# Mutational analysis of a nanobody designed against ribosome-binding factor A

The target was ribosome-binding factor A from *Burkholderia vietnamiensis*.

Target sequence: MSRKRTSPNRNVQIADQIQRDLSELIMREVKDPRIGIVTIQSVELTPDYAHAKVYFTALTGDPEKTQEALNHASGHLHNLLFKRLHIHTVPTLHFHYDQTIEKAVEMSRLIKEANSTRAKDDDEAGAPAQDD

Starting nanobody, numbered sequentially along the chain: QVQLQESGGGLVQAGGSLRLSCAGSGRTDDLYYSAWFRQAPGKEREFVSSIRKDGSGIVYRDSVKGRFTIARDNAANAVYLQMNSLKPEDTAVYYCAAQDAGTNELYWGQGTQVTVSS

Backbone model:
């Protein structure tokens, strides 16, 4: 029995499930034309599971406008998650454009340029998108 | 698993029209976004247009609005780009892309050449 908070593995498992479900729900259920091709990168839960920060990147469109549209849809998405997850408490959703992924990609690019050895069409991104 | 194949490219005179097709094969039921990108020699790949599986969410690059039309045929598992009033600056390799809703993975075709002569 956890004394202060849930174990880190349980938090990660629930966050991963939310990430998978949101990825599908946004694509299938949100019809706002401001939302193009987005990738849900990670979900951070508060310890009480009341709030989720949802980090995304956008292949198309303006990141700030995409963030506004996703947050506008957050109540709708919350209701859909509630129906899907069958848990008593579903976190409120707060969408943030993922500046950390952009910074990590920029740092990897700078390191690759310093080493200057690999084909530039393969930047070791590891992401599902072909954006090396 | 998923393969995308573009077709319909070729050589056309300015002011002409071409229709590009992107046929998907393999496990395609969860492909929900489809998009066209293009890349001219010496330039970065750029977005052209996108569409959702249900036909909503249509977006165009400003420079092609009114000239290009994206459409999808779910029965044929295909996405089309009708390109009218073509200009020399539309010359590029055009790539089809699609995103899987379940895995989040983005798939790319091999590209089809479009050349617009003046």
């Amino acid at each position: 029995m956890s004394r202060k908070r849930t174990s880190p593995n349980r938090n990660v498992q629930i966050a991963d499930q939310i990430q998978r479900d949101l990825s599908e729900l946004i694509m299938r259920e949100v019809k706002d034309p401001r939302i193009g091709i987005v990738t849900i990168q990670s979900v951070e839960l508060t310890p009480d599971y009341a709030h989720a920060k949802v980090y995304f990147t956008a292949l198309t469109g303006d990141p700030e406008k995409t963030q506004e549209a996703l947050n506008h849809a957050s109540g709708h998405l919350h209701n859909l998650l509630f129906k899907r997850l069958h848990i008593h408490t579903v976190p409120t959703l707060h969408f943030h454009y993922d500046q950390t992924i952009e910074k990590a990609v920029e740092m990897s690019r700078l390191i690759k340029e310093a080493n200057s050895t690999r084909a530039k069409d393969d930047d070791e991104a590891g992401a599902p998108a072909q954006d090396d | 698993q998923v393969q995308l194949q573009e077709s319909g490219g070729g050589l056309v005179q300015a002011g002409g029209s071409l229709r590009l097709s992107c046929a998907g094969s393999g496990r395609t039921d969860d492909l929900y976004y489809s998009a066209w990108f293009r890349q001219a020699p010496g330039k970065e790949r750029e977005f052209v247009s996108s569409i959702r599986k249900d036909g909503s969410g249509i977006v165009y690059r400003d420079s092609v609005k009114g000239r290009f039309t994206i459409a999808r045929d779910n029965a044929a598992n295909a996405v089309y780009l009708q390109m009218n009033s073509l200009k020399p600056e539309d010359t590029a390799v055009y790539y089809c892309a699609a995103q899987d809703a379940g895995t989040n993975e983005l798939y790319w075709g091999q590209g089809t050449q479009v050349t617009v002569s003046s």

None of these binders was made or assayed, and all structures and effects on binding are predictions.

## 1. Positions 56, 100 and 105

The first mutant combined S to T at position 56 in the binder's CDR2 with D to V at position 100 and E to R at position 105 in CDR3. It was predicted to bind more weakly than the starting design, which remained the baseline. Neither could be placed reliably on the target, so contacts offered no explanation.

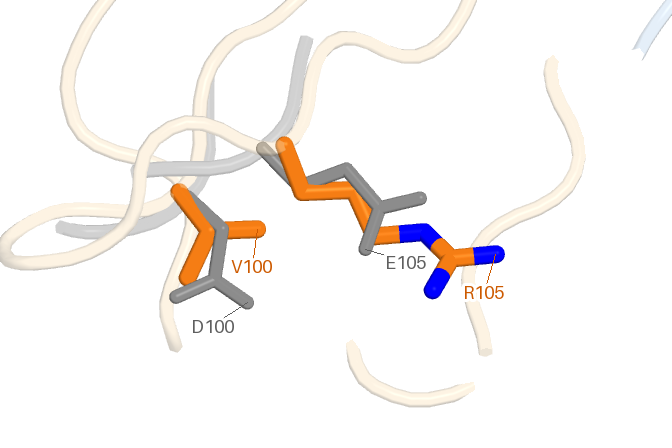
D to V at position 100 and E to R at position 105, with the old binder overlaid on the new pose (old side chains gray, new ones orange; target residues, blue in close-ups, are too distant to appear). Only one of the repeated predictions is pictured each time, with dashes for its possible hydrogen bonds; the text goes by what most predictions agree on, which may be fewer bonds.

## 2. Position 104

Computed binding went down with N to T at position 104, in CDR3. The mutation exchanged an amide for a branched, hydroxyl-bearing side chain, left the binding mode uncertain and was not kept.

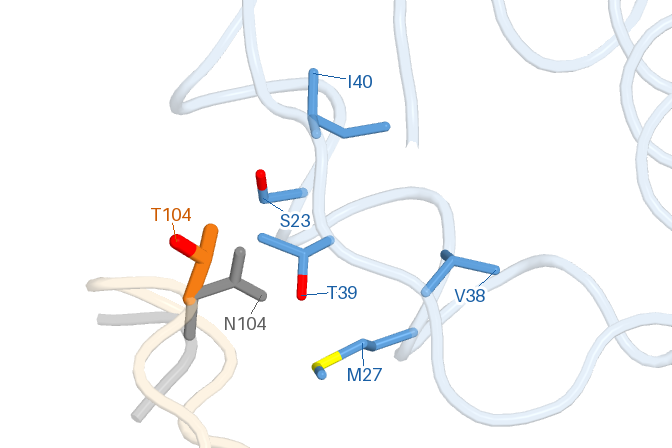
N to T at position 104, with target S23, M27, V38, T39 and I40.

## 3. Position 52

R to I at position 52 was predicted to be harmful. This CDR2 site lost its charge and its side-chain hydrogen-bond donors, but without a dependable model of the complex the cost could not be traced to a contact. R52 stayed in the binder.

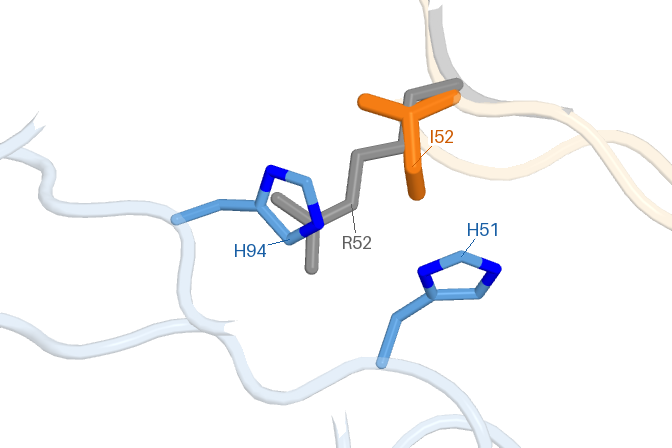
R to I at position 52, with target H51 and H94 and the old binder overlaid on the new pose.

## 4. Position 29

D to S at position 29 left computed binding about the same. Removing this negative charge from CDR1 did not settle the binder's placement, and the baseline was unchanged.

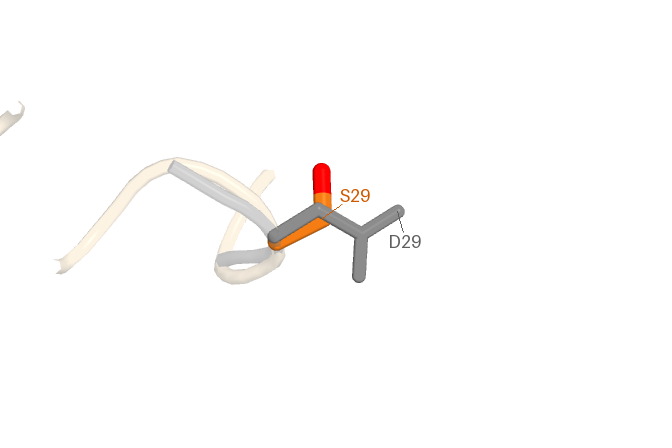
D to S at position 29, with the old binder overlaid on the new pose and no target residue nearby.

## 5. Positions 52, 104 and 106

A mutant carrying R to F at position 52, N to D at position 104 and L to N at position 106 came out behind in the prediction and was dropped. Its interface was unresolved, and the effects of the CDR2 and CDR3 mutations could not be separated.

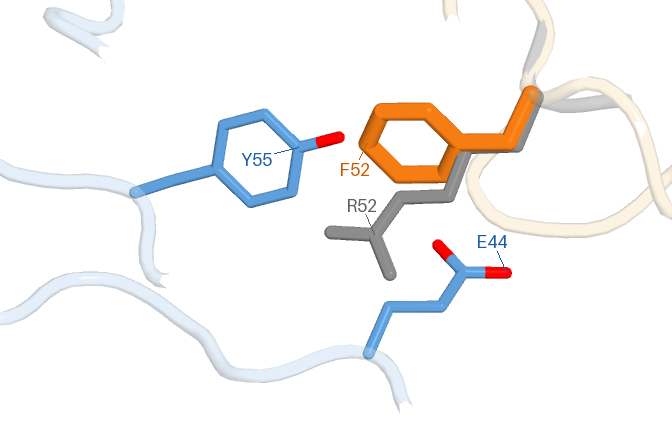
R to F at position 52, with target E44 and Y55 and the old binder overlaid on the new pose.

## 6. Position 100

D to E at position 100 was predicted to be harmless but brought no gain. Lengthening this acidic CDR3 side chain by a methylene group left the pose in doubt, and the mutation was not adopted.

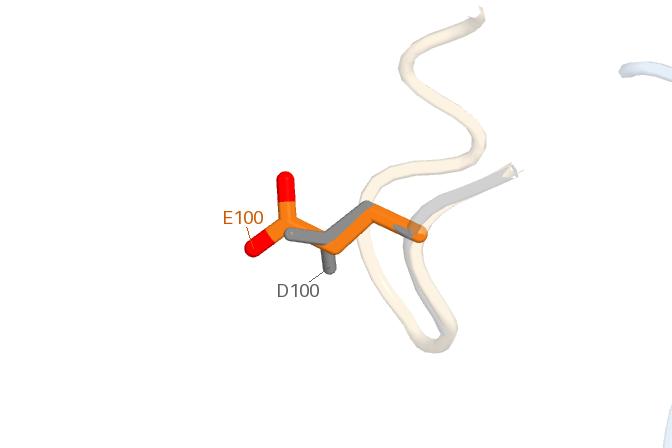
D to E at position 100, with the old binder overlaid on the new pose and no target residue nearby.

## 7. Position 30

With D to H at position 30, the binder was predicted to bind more weakly. An imidazole replaced a carboxylate in CDR1, but no trustworthy contacts were available to explain the loss. The baseline stood.

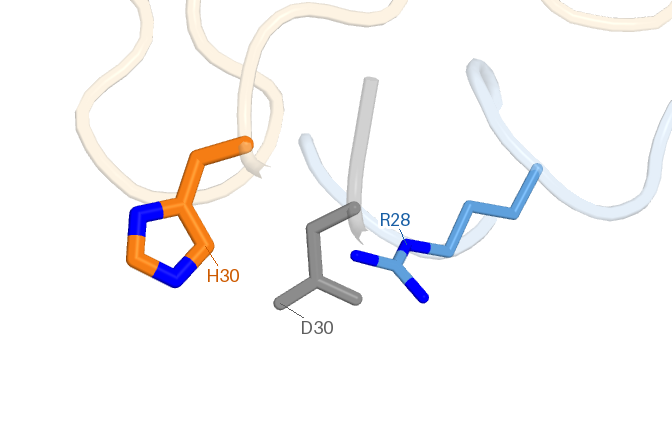
D to H at position 30, with target R28.

## 8. Position 101

A to M at position 101 lowered computed binding and was discarded. The longer, flexible hydrophobic side chain in CDR3 produced no well-defined complex, so the cause remained unclear.

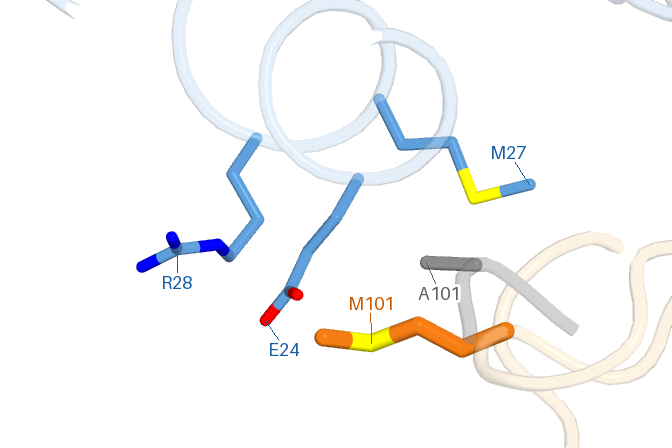
A to M at position 101, with target E24, M27 and R28.

## 9. Position 33

Y to I at position 33 was predicted to be helpful, and this mutant became the baseline. The binder now took up a defined pose, in which I33 of CDR1 lay against target M27, on a helix, and G36 and I37, in the following loop. A compact aliphatic side chain probably suited this nonpolar patch better than the bulkier tyrosine.

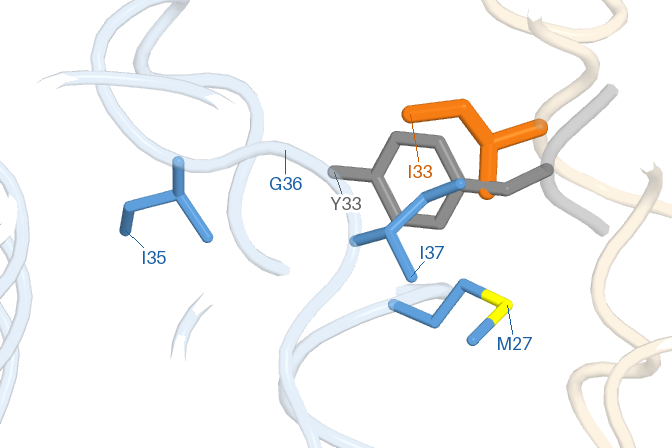
Y to I at position 33, with target M27, I35, G36 and I37.

## 10. Positions 101, 102 and 104

A to I at position 101, G to Y at position 102 and N to Q at position 104 were introduced together in CDR3. The mutant was predicted to bind far more tightly, and all three were carried forward.

Binder A101 had touched target M27 and R28. I101 kept those contacts, reached target E24 and formed a backbone hydrogen bond to target S23. Where binder G102 had lacked a steady partner, Y102 rested on target E24 and hydrogen-bonded to R28, while binder Y32 lost its own bond to that arginine. Binder Q104 retained the asparagine's contact with target S23 and extended to strand residues T39 and I40, hydrogen-bonding to the I40 backbone. The larger side chains plausibly let CDR3 span helix and strand, although no single mutation could be credited.

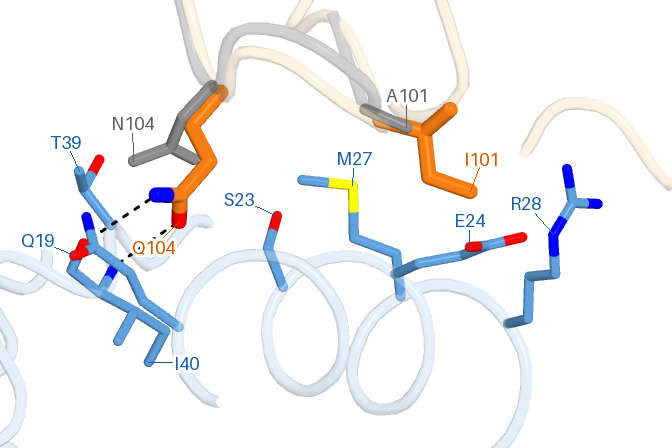
N to Q at position 104 and A to I at position 101, with target S23, E24, M27, R28, T39 and I40 and the old binder overlaid on the new pose.

## 11. Positions 33, 99 and 102

Combining I to Y at position 33, Q to R at position 99 and Y to D at position 102 sent computed binding sharply down, and the baseline was retained. In that baseline, binder I33 contacted target M27 and I37, binder Q99 hydrogen-bonded to target V38 and T39, and binder Y102 engaged target E24 and R28. The mutant had no reliable pose. Restoring the bulky tyrosine, putting a long cation against the strand or placing an acid near target E24 could each have contributed.

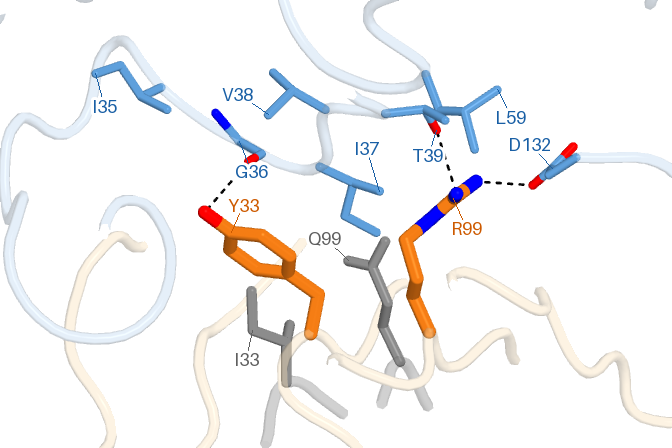
Q to R at position 99 and I to Y at position 33, with target I35, G36, I37, V38, T39 and L59.

## 12. Position 99

On its own, Q to M at position 99 came out far behind in the prediction and was rejected. Binder Q99, in CDR3, had touched target M27 and hydrogen-bonded to T39 and the V38 backbone. Methionine lay against target M27 and I37 but made neither bond, and the backbone hydrogen bond from binder I101 to target S23 also disappeared. The target strand appeared to need a polar partner, for which hydrophobic contact was a poor substitute.

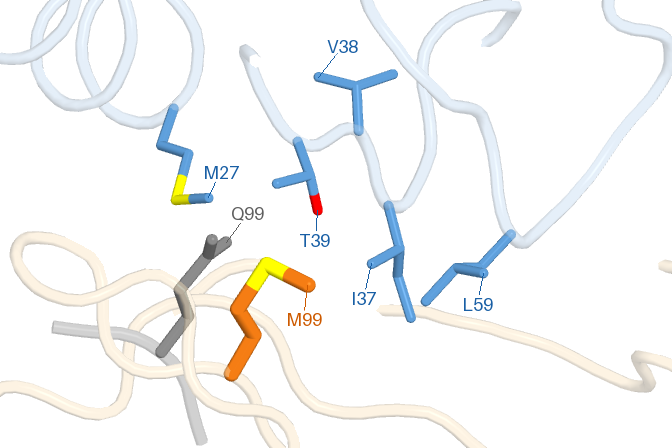
Q to M at position 99, with target M27, I37, V38, T39 and L59.

## 13. Position 32

Y to L at position 32 was predicted to be harmful, so the binder kept its CDR1 tyrosine. Y32 had covered target M27 and R28, whereas leucine reached only R28. Elsewhere, binder I33 gained target G36, binder R52 bonded to the target I35 backbone, binder Q99 shifted from target M27 to I37, and binder F37 lost target I37. Reduced coverage of M27 may have outweighed the new contacts.

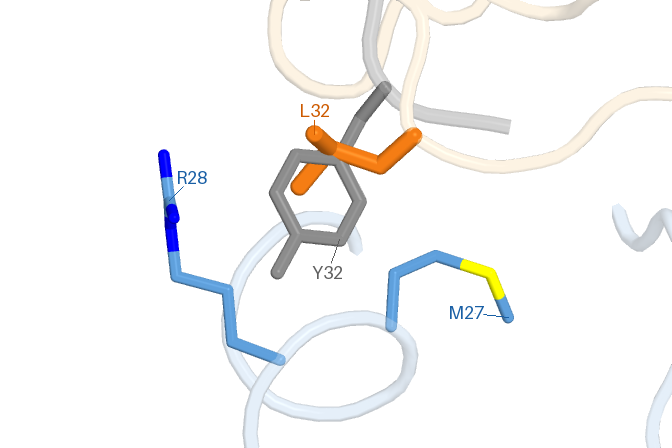
Y to L at position 32, with target M27 and R28.

## 14. Position 52

After R to E at position 52, computed binding fell steeply, and the mutation was discarded. Binder R52 had hydrogen-bonded to the backbone of target M27 and V30 while lying against target K31, despite their like charges. Glutamate might have complemented that lysine, yet the mutant could not be placed with confidence. Donating hydrogen bonds to backbone carbonyls, which a carboxylate cannot do, probably mattered more than charge matching.

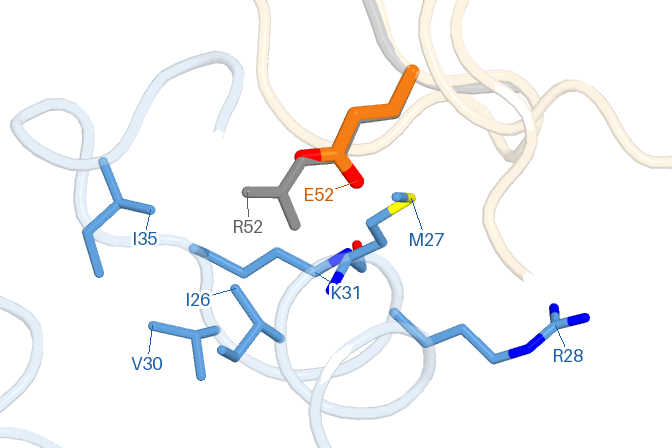
R to E at position 52, with target I26, M27, V30, K31 and I35 and the mutant overlaid on the earlier design's pose.

## 15. Position 56

S to Y at position 56 came out about level in the prediction and was not carried forward. Binder S56, in CDR2, had hydrogen-bonded to target K31; tyrosine leaned on that loop residue and bonded to its backbone. Contacts elsewhere were both gained and lost, suggesting a roughly even exchange.

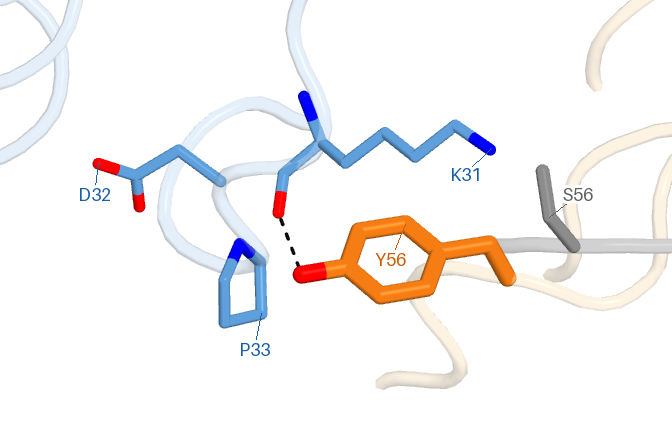
S to Y at position 56, with target K31, D32 and P33.

## 16. Position 104

The mutant with Q to Y at position 104 was predicted to bind far more weakly and was set aside. Binder Q104 had fitted against target S23, T39 and I40 and bonded to the I40 backbone. With tyrosine the pose became uncertain, perhaps because a rigid ring could neither fit between helix and strand nor reproduce the amide's hydrogen bond.

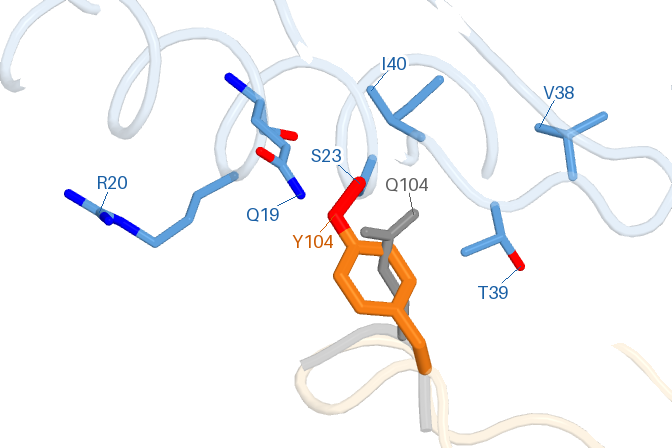
Q to Y at position 104, with target Q19, R20, S23, V38, T39 and I40.

## 17. Position 32

Y to R at position 32 was predicted to be very harmful, leaving the baseline in place. The tyrosine's packing against target M27 and R28 was lost, and the new positive charge sat close to R28. Contacts elsewhere shifted just as they had with leucine, so repulsion and the further loss of packing likely explained the larger penalty.

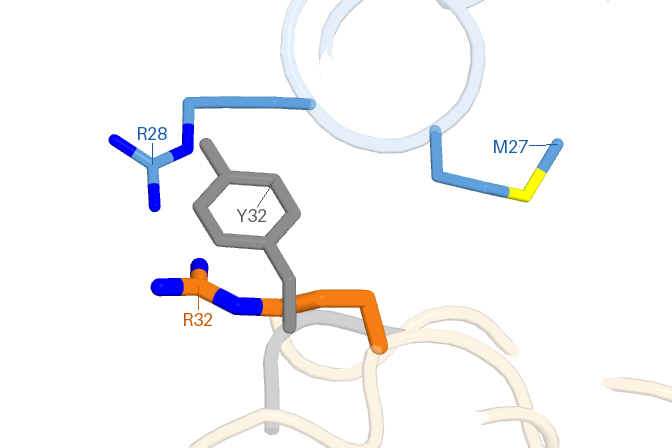
Y to R at position 32, with target M27 and R28.

## 18. Position 102

Computed binding went up with Y to K at position 102, and the mutation was kept. Lysine maintained the contact with target E24 but gave up the hydrogen bond to target R28, and binder S56 lost its bond to target K31. The other shifts matched those in the unfavorable position 32 mutants, so the contacts alone did not explain the gain. Attraction to the acidic E24 was a possible cause, although no salt bridge was modelled.

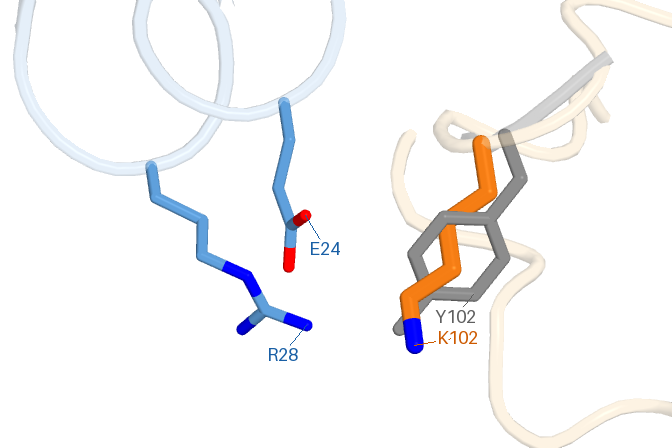
Y to K at position 102, with target E24 and R28.

## Final design and target preferences

Mutant 18 was the best design overall and was predicted to bind far more tightly than the start, through a confidently modelled interface. It carried Y to I at position 33, A to I at position 101, G to K at position 102 and N to Q at position 104.

Final sequence: QVQLQESGGGLVQAGGSLRLSCAGSGRTDDLYISAWFRQAPGKEREFVSSIRKDGSGIVYRDSVKGRFTIARDNAANAVYLQMNSLKPEDTAVYYCAAQDIKTQELYWGQGTQVTVSS

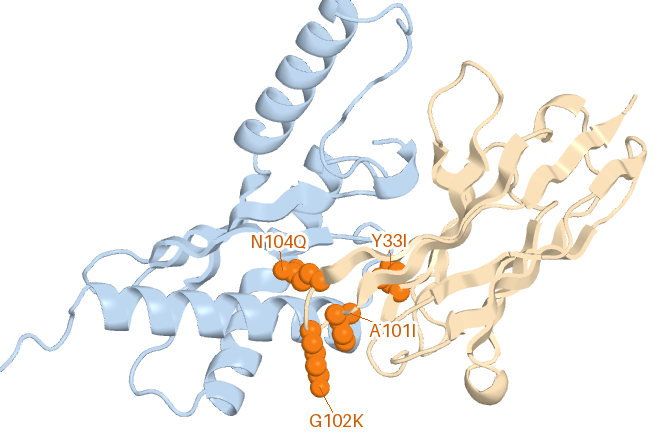
The final complex, with the target pale blue, the binder pale orange and side chains that differ from the start as orange spheres.

The predictions favored nonpolar coverage of the target helix around M27 and the nearby G36 and I37. On the binder, this meant an aromatic ring at position 32 and a compact aliphatic residue at 33. Binder I101 also covered the helix, though its contribution was never isolated, and lysine was preferred to tyrosine at position 102, beside target E24.

They also favored side chains that hydrogen-bond to the target's backbone: binder R52 to target M27, V30 and I35, and binder Q99 and Q104 to the target strand at V38 and I40. Further contacts, not probed individually, included a salt bridge from binder D54 to target K31, binder V59 against target P33, and binder F37, F47, L106 and W108 around target L59 and T60.

The predictions argued against tyrosine at binder positions 33 and 104, leucine or especially arginine at 32, methionine at 99 and glutamate at 52. Above all, they favored keeping the bonds to the target backbone over trading them for hydrophobic bulk or an apparent charge match.